# Design review: a minibinder against a DUF4139 domain protein

The target was a DUF4139 domain-containing protein from Flavobacteriaceae; the sequence below may be only one of its domains. The poses and the binding outcomes alike were computed from predicted structures, and nothing here was measured.

Target sequence: MEVSVIEIDKMSVQPTYEYVAAPVLNENVFLTASIKNWQELNLLPAESNIYFSGVFVGKSYINPYQTEDEMVISLGVAPSISVKRELDSNLKSKNFIGNNRVVETGYILKVSNNSNKTINLKLLDRIPVSQNKEIKVDEVQQDATTYDEKKGILTWNLNLQPNENTEKHLSYEIKFPKGKRINL

The site was built around two exposed strand edges. One ran from about Glu7 to Val13, the other from about Glu47 to Ser53. Between and beneath them lay an apolar surface that included Ala33, Ile35, Ile50, Phe52, Ile62, Ile73 and Leu75, with Tyr17 and Tyr51 adding aromatic faces. Charged residues, notably Glu7, Asp9 and Lys10, lined the first edge.

The starting binder had 64 residues: two helices followed by two strands.

Starting binder sequence: SDEEEFEELMKEYGFEDDPDLIKEVYEMLKNIPVGSKIFILKPAKKGDISPPNLTILHKKPKKN

In its modelled pose, binder strand 1 (residues 37 to 41) paired with the target's 47–53 edge, and strand 2 (from residue 54) paired with the 7–13 edge. Helix 2 lay against Tyr51 and Ile6. This design was the first running best.

## 1. D18I + L29I + I56T + H58V

The first mutant touched four places. Asp18, in the loop between the helices, made only slight contact with the target's Gly54. Leu29 on helix 2 sat against Ile6 and Ile8. Ile56 on strand 2 paired through its backbone with Met11 and covered that side chain, while His58 paired with Asp9.

Given these four mutations, the variant was expected to fall short of the running best in binding the target. Its predicted pose was too uncertain to read new contacts from. Threonine is smaller and more polar than isoleucine, which may have suited Met11 poorly, but the bundle cannot isolate that. The starting design stayed as the running best.

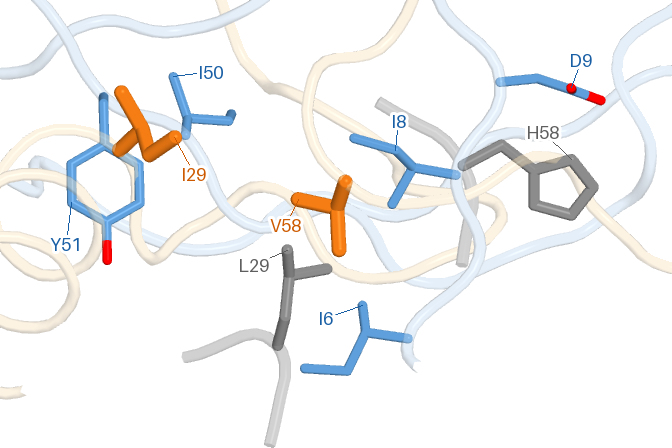
Close-up of L29I and H58V, laid onto the earlier design's pose, with the old side chains in gray, the new ones in orange and target residues Ile6, Ile8, Asp9, Ile50 and Tyr51 in blue. In every panel, a dashed line is a polar contact in that particular model; a bond that most other predictions lack is treated as absent in the text.

## 2. Y26F + K37L

Tyr26 on helix 2 rested against the target's Ile6. Lys37, at the start of strand 1, paired through its backbone with Glu47 and Asn49, and its side chain lay over Ser48 and Ile62.

Carrying Y26F + K37L, the binder was predicted to attach to the target much more firmly, and it became the running best. Leu37 kept the strand pairing and reached Leu43 and Ala46 as well as Ser48 and Ile62. Phe26 moved its contact from Ile6 to Val3. The likely reason is that an apolar leucine suited this mostly apolar patch better than a charged lysine, though the two mutations were not tested apart.

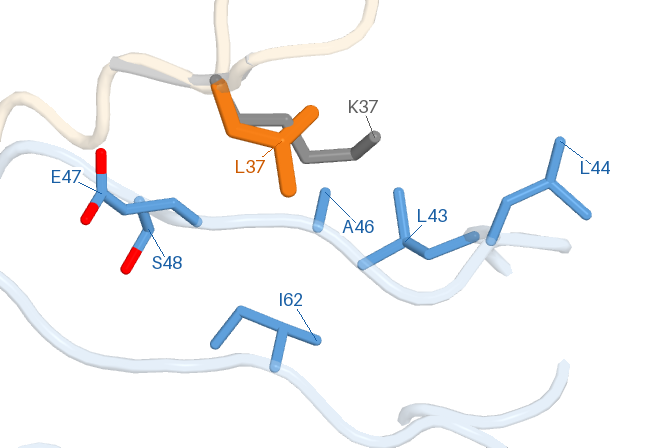
Close-up of K37L beside target residues Leu43, Leu44, Ala46, Glu47, Ser48 and Ile62.

## 3. I32S + L54I

Ile32, in the loop before strand 1, made slight contact with the target's Asn49. Leu54 opened strand 2, paired with Val13 and packed against Val13, Pro15 and Ile35.

For the I32S + L54I variant, binding was expected to be weaker than the running best's, so the mutations were not kept. Ile54 held every contact that Leu54 had made, while Ser32 had no lasting one. An extra backbone hydrogen bond from Leu37 to Asn49 also disappeared. Replacing an apolar side chain with a small polar one at position 32 may have contributed, but the contacts do not settle it.

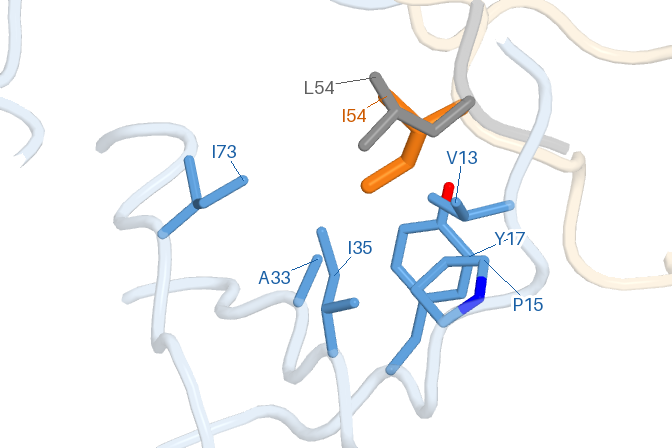
Close-up of L54I beside target residues Val13, Pro15, Tyr17, Ala33, Ile35 and Ile73.

## 4. T55I + K63L

Thr55 on strand 2 lay against the target's Lys10. Lys63, near the C-terminus, only grazed Glu7.

Given T55I + K63L, the variant was expected to fall short of the running best in binding the target, and the running best stood. Neither new side chain kept a steady contact, and a hydrogen bond between the binder's Asp2 and the target's Ser4 was lost too. K63L also removed a positive charge from the neighborhood of acidic Glu7, a plausible but unisolated cost.

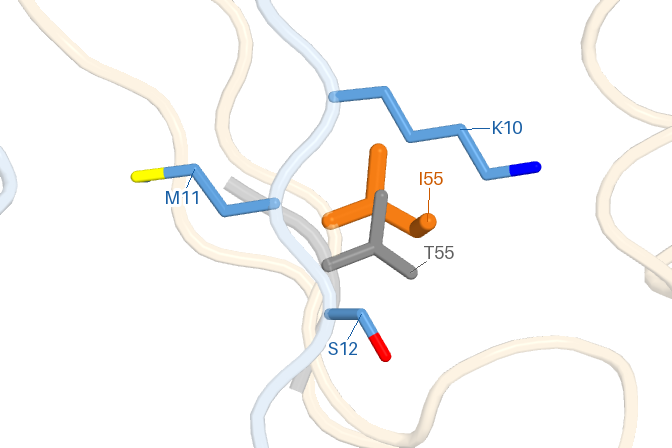
Close-up of T55I beside target residues Lys10, Met11 and Ser12.

## 5. F39Y + P43I + L57Y + H58L

Phe39, in the middle of strand 1, paired with Asn49 and Tyr51 and buried its ring among Ser48, Ile50, Ile62, Met71 and Ile73. Pro43, just past the strand, touched Phe52 and Ser53. Leu57 packed against Ile8 and Lys10, and His58 paired with Asp9.

Carrying these four mutations, the binder was predicted to attach to the target far less firmly, and it was set aside. No reliable pose came with the prediction, so the contacts cannot explain the drop. Tyrosine at position 39 would bring a polar hydroxyl into largely apolar surroundings, one possible cause among four changes.

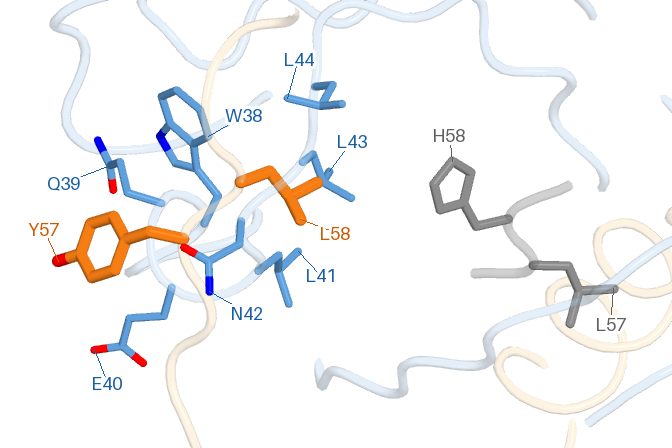
Close-up of L57Y and H58L, laid onto the earlier design's pose, with target residues Trp38, Gln39, Glu40, Leu41, Asn42, Leu43 and Leu44 drawn.

## 6. D2E + F26Y + L41F + N53L

Asp2, at the start of helix 1, touched the target's Val3 and Ser4 and hydrogen-bonded to Ser4. Phe26 lay on Val3. Leu41, at the end of strand 1, paired with Tyr51 and Ser53 and packed on Tyr17, Phe52 and Leu75. Asn53, next to strand 2, lightly met Val13 and Pro15.

For the D2E + F26Y + L41F + N53L variant, binding was expected to be stronger than the running best's, and all four mutations were carried forward. Phe41 kept the backbone pairing and spread over Pro15, Tyr17, Ala33, Ile50, Phe52, Ile73 and Leu75. The side chain of Glu2 hydrogen-bonded to the backbone of Ile6, Leu53 settled on Ser12, and Tyr26, the original residue restored, made slight contact with Ile6. The larger aromatic ring at 41 probably covered more of the apolar surface, but its share of the gain is unknown.

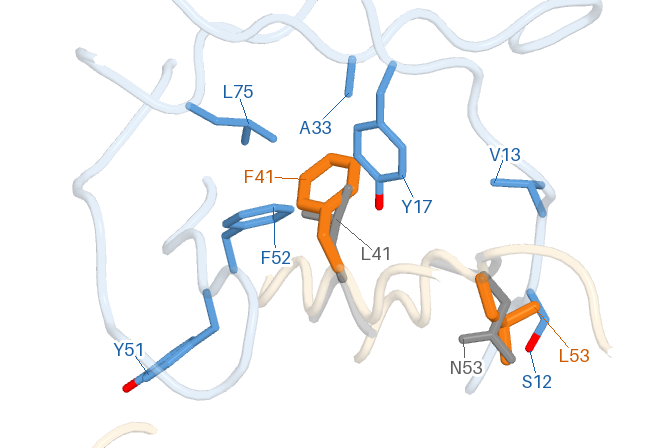
Close-up of L41F and N53L beside target residues Ser12, Val13, Tyr17, Ala33, Tyr51, Phe52 and Leu75.

## 7. I40F + P61M

Ile40 on strand 1 packed against the target's Tyr51. Pro61, in the C-terminal tail, came only lightly near Glu7.

Given I40F + P61M, the variant was expected to fall short of the running best in binding the target, so neither mutation was kept. Phe40 still covered Tyr51, and Met61 found Ser4. Elsewhere Glu24 gained a hydrogen bond to Tyr51, while Glu2 lost its packing on Ile6 and Lys60 its packing on Ile8. These mixed changes do not explain the result.

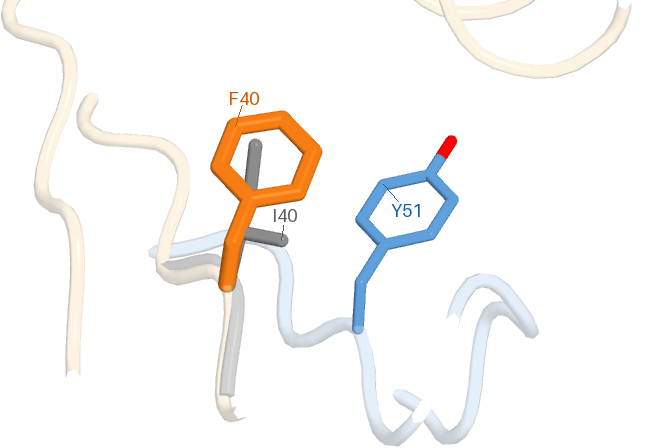
Close-up of I40F beside target residue Tyr51.

## 8. L21Y + K60M

Leu21, at the start of helix 2, packed on the target's Tyr51 and Gly54. Lys60, after strand 2, paired through its backbone with Glu7, lay along Glu7, Ile8 and Asp9, and formed a salt bridge with Asp9.

Carrying L21Y + K60M, the binder was predicted to attach to the target less firmly, and the running best remained. Tyr21 kept both contacts of Leu21. Met60 kept the backbone pairing and the packing but not the salt bridge, since methionine has no charge. That loss is a reasonable suspect, although Val25 and Ile40 also came away from Tyr51.

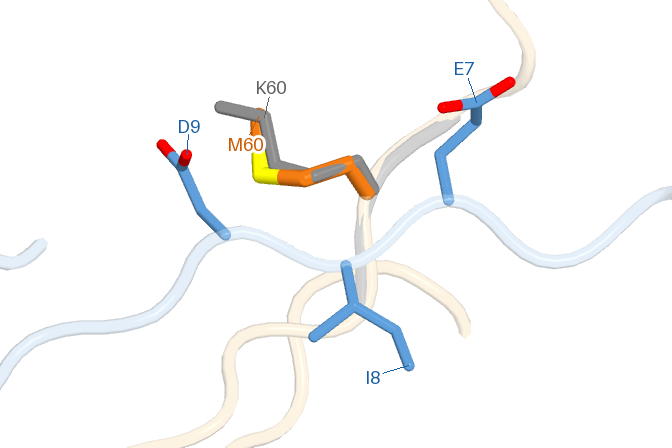
Close-up of K60M beside target residues Glu7, Ile8 and Asp9.

## 9. E24V + I56V

Glu24 on helix 2 packed on the target's Tyr51. Ile56 paired with Met11 and covered its side chain.

For the E24V + I56V variant, binding was expected to be weaker than the running best's, and it was not adopted. Both new valines kept the contacts of the residues they replaced. The losses came nearby: Leu21 left Tyr51 and Gly54, and Val25 left Tyr51. Valine is smaller than isoleucine, so thinner cover over Met11 may also have mattered.

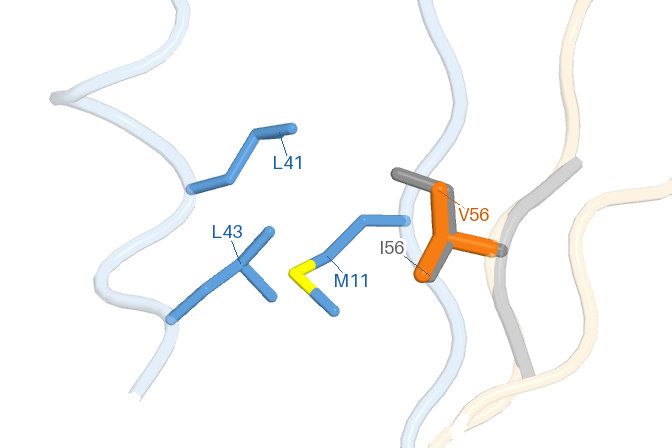
Close-up of I56V beside target residues Met11, Leu41 and Leu43.

## 10. I38V + H58E

Ile38 on strand 1 packed on the target's Tyr51. His58 on strand 2 paired through its backbone with Asp9.

Given I38V + H58E, the variant was expected to surpass the running best in binding the target, and it became the running best. Val38 still covered Tyr51, and Glu58 kept the backbone pairing. Pro51 now packed on Tyr17, and the backbone of Pro52 hydrogen-bonded to Gln14 and Tyr17. Glu58 also placed a negative charge near Asp9, which would normally be unfavorable, so the gain is not explained at the mutated positions themselves.

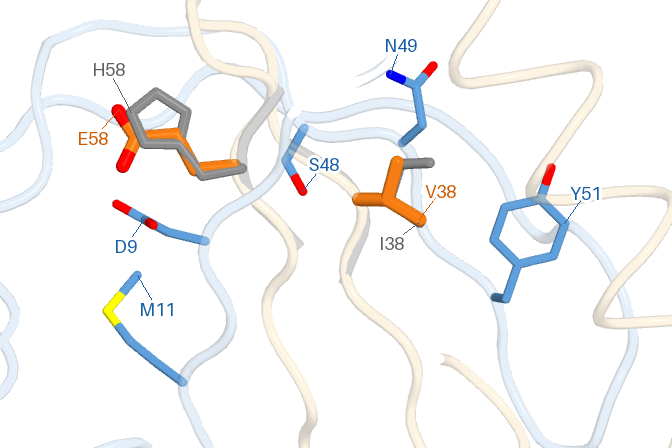
Close-up of I38V and H58E beside target residues Asp9, Met11, Ser48, Asn49 and Tyr51.

## 11. D18W + L21M

Asp18 still made only slight contact with the target's Gly54, and Leu21 packed on Tyr51 and Gly54.

Carrying D18W + L21M, the binder was predicted to attach to the target with about equal firmness, so the running best was left unchanged. The side chain of Trp18 hydrogen-bonded to the backbone of Ser53 and packed on Ser53 and Gly54, while Met21 kept the contacts of Leu21. Against that, Leu37 lost a backbone hydrogen bond to Asn49, and Phe41 lost Pro15. Gains at the edge may have been offset by these losses.

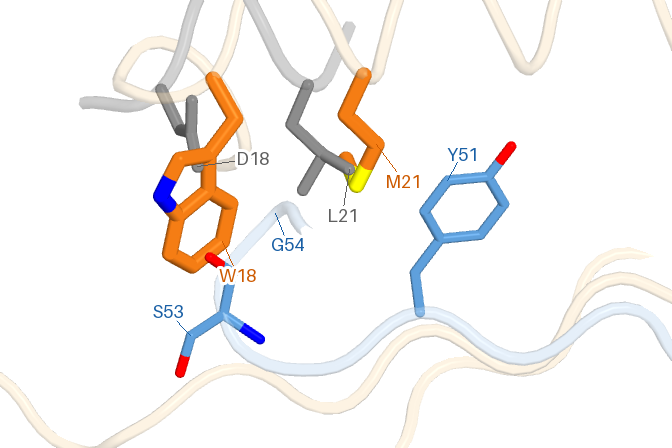
Close-up of D18W and L21M beside target residues Tyr51, Ser53 and Gly54.

## 12. E5R + F41W

Glu5 on helix 1 sat near the target's Glu2, a pairing of like charges. Phe41 filled the apolar surface between Pro15 and Leu75 described for mutant 6.

For the E5R + F41W variant, binding was expected to be weaker than the running best's, and it was dropped. The binder adopted a different pose, with Arg5 on Phe56 and Trp41 on Leu43, Ala46, Ser48 and Ile62. Tryptophan may have been too large for the place phenylalanine had occupied, though E5R could also have helped shift the pose.

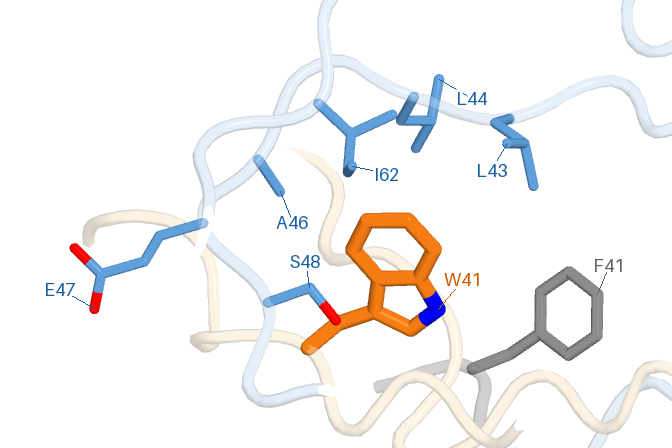
Close-up of F41W, with the old binder laid onto the new pose, beside target residues Leu43, Leu44, Ala46, Glu47, Ser48 and Ile62.

## 13. I40L + L57Y

Ile40 packed on the target's Tyr51, and Leu57 on Ile8 and Lys10.

Given I40L + L57Y, the variant was expected to fall short of the running best in binding the target, and the running best held. Both new side chains kept the same partners. Away from them, Glu2 lost its hydrogen bond to the backbone of Val5, Leu9 lost Ile8 and Pro51 lost Tyr17. Tyrosine's extra bulk and polarity may have disturbed the neighborhood, but this is uncertain.

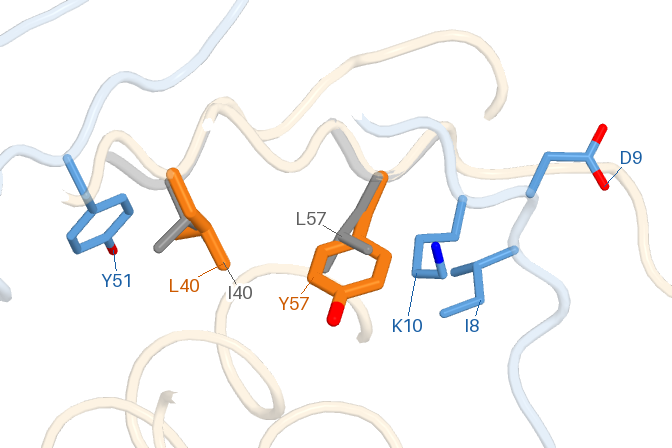
Close-up of I40L and L57Y beside target residues Ile8, Asp9, Lys10 and Tyr51.

## 14. L37V + F39G

Leu37 covered the target's Leu43, Ala46, Ser48 and Ile62. Phe39 covered Ser48, Ile50, Ile62 and Ile73. Both also paired through their backbones with the target's strand.

Carrying L37V + F39G, the binder was predicted to attach to the target less firmly, and it was not carried on. The strand pairing survived, but Val37 no longer reached Leu43 or Ala46, and Gly39 had no side chain to pack. Lost apolar cover is the likely reason, shared in unknown proportion between the two positions.

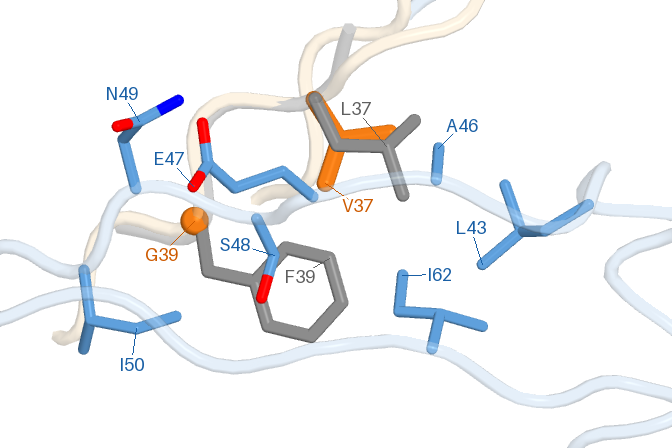
Close-up of L37V and F39G beside target residues Leu43, Ala46, Glu47, Ser48, Asn49, Ile50 and Ile62.

## 15. K30H + I32S + K60R + P61A

Lys30, at the end of helix 2, came lightly near the target's Ile6, Ile32 near Asn49 and Pro61 near Glu7. Lys60 was the main contact of the four, with its backbone pairing to Glu7 and its salt bridge to Asp9.

For this four-mutation variant, binding was expected to be far weaker than the running best's, and it was rejected. The pose changed: Arg60 lay on Ser12, Ser32 brushed Gly54, and His30 and Ala61 held no steady contact. Arginine keeps lysine's positive charge, so charge alone cannot account for the drop. The lost arrangement around Glu7 and Asp9 may, but no single mutation can be blamed.

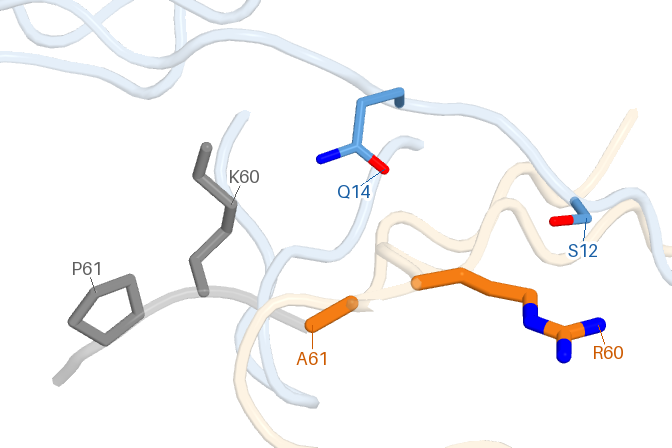
Close-up of K60R and P61A, with the old binder laid onto the new pose, beside target residues Ser12 and Gln14.

## 16. F41L + L57Y

Phe41 again covered the target's Pro15, Tyr17, Ala33, Ile50, Phe52, Ile73 and Leu75, and Leu57 packed on Ile8 and Lys10.

Given F41L + L57Y, the variant was expected to fall far short of the running best in binding the target, and the running best stood. Leu41 kept the backbone pairing but packed only on Tyr17 and Phe52, while Tyr57 kept both of its partners. Pro51 lost Tyr17, and Pro52 lost its backbone hydrogen bond to Gln14. The smaller side chain at 41 probably left apolar surface uncovered, with L57Y a possible second cost.

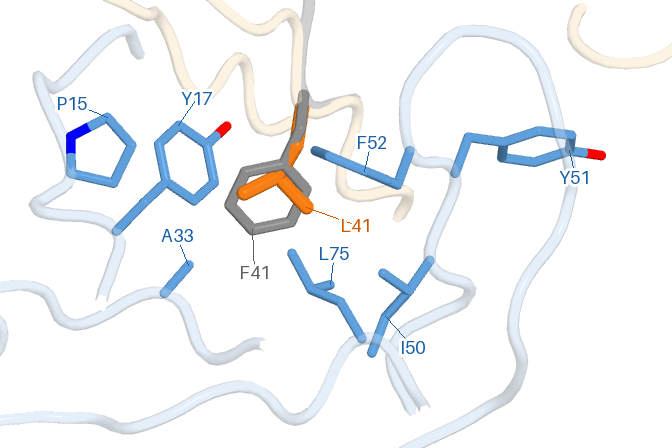
Close-up of F41L beside target residues Pro15, Tyr17, Ala33, Ile50, Tyr51, Phe52 and Leu75.

## 17. I32L + F41M

Ile32 made its slight contact with the target's Asn49, and Phe41 its broad one with the apolar surface.

Carrying I32L + F41M, the binder was predicted to attach to the target with about equal firmness, so the mutations were not adopted. Leu32 behaved like Ile32. Met41 kept the backbone pairing and packed on Tyr17, Phe52 and Leu75, fewer partners than phenylalanine had. Methionine is long and apolar, which may have been enough to fill the place acceptably.

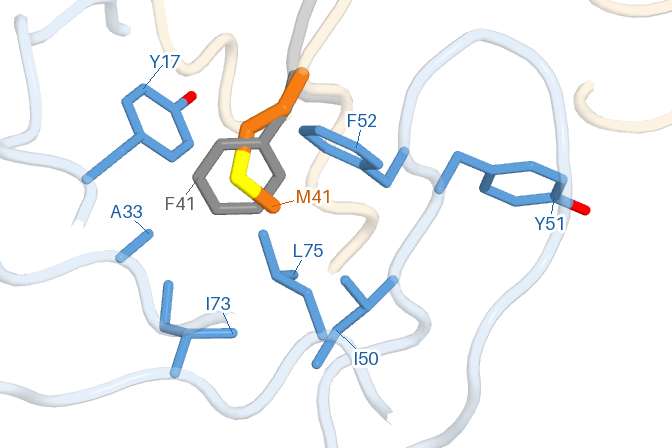
Close-up of F41M beside target residues Tyr17, Ala33, Ile50, Tyr51, Phe52, Ile73 and Leu75.

## The overall best

The running best from mutant 10 was the best design overall, and it was predicted to bind far more strongly than the start. It differed from the start by D2E, K37L, I38V, L41F, N53L and H58E.

Final binder sequence: SEEEEFEELMKEYGFEDDPDLIKEVYEMLKNIPVGSLVFIFKPAKKGDISPPLLTILEKKPKKN

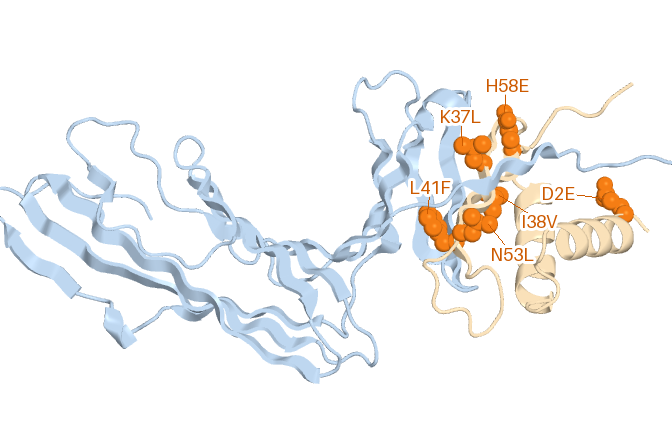
The whole final complex, with the target in pale blue, the binder in pale orange and the side chains that differ from the start shown as orange spheres.

## What this target wants from a binder

The predictions favored a binder that paired with both strand edges and pressed apolar side chains onto the surface between them. Binder positions 37, 39 and 41 carried much of that contact. Position 37 favored leucine over the original lysine, and valine lost reach. Position 39 favored phenylalanine; tyrosine and glycine appeared only in weaker bundles. Position 41 favored phenylalanine, with methionine roughly equal in its bundle, while leucine and tryptophan came with predicted losses.

On the other edge, position 56 was best left as isoleucine, and position 57 as leucine, since L57Y fell in every bundle that held it. Position 60 favored lysine, which joined backbone pairing to a salt bridge with the target's Asp9; neither methionine nor arginine replaced it well. Glutamate at 58 came with a predicted gain alongside I38V, but its nearness to Asp9 makes it a poor basis for a general rule.

Positions 18 and 21 looked tolerant, as D18W + L21M roughly matched the running best. The predictions advised against shrinking or adding polarity to the side chains at 37 and 39, and against losing the positive charge at 60. Most of these lessons rest on combined mutations, so single mutations at 37, 41, 57 and 60 would be the most informative next tests.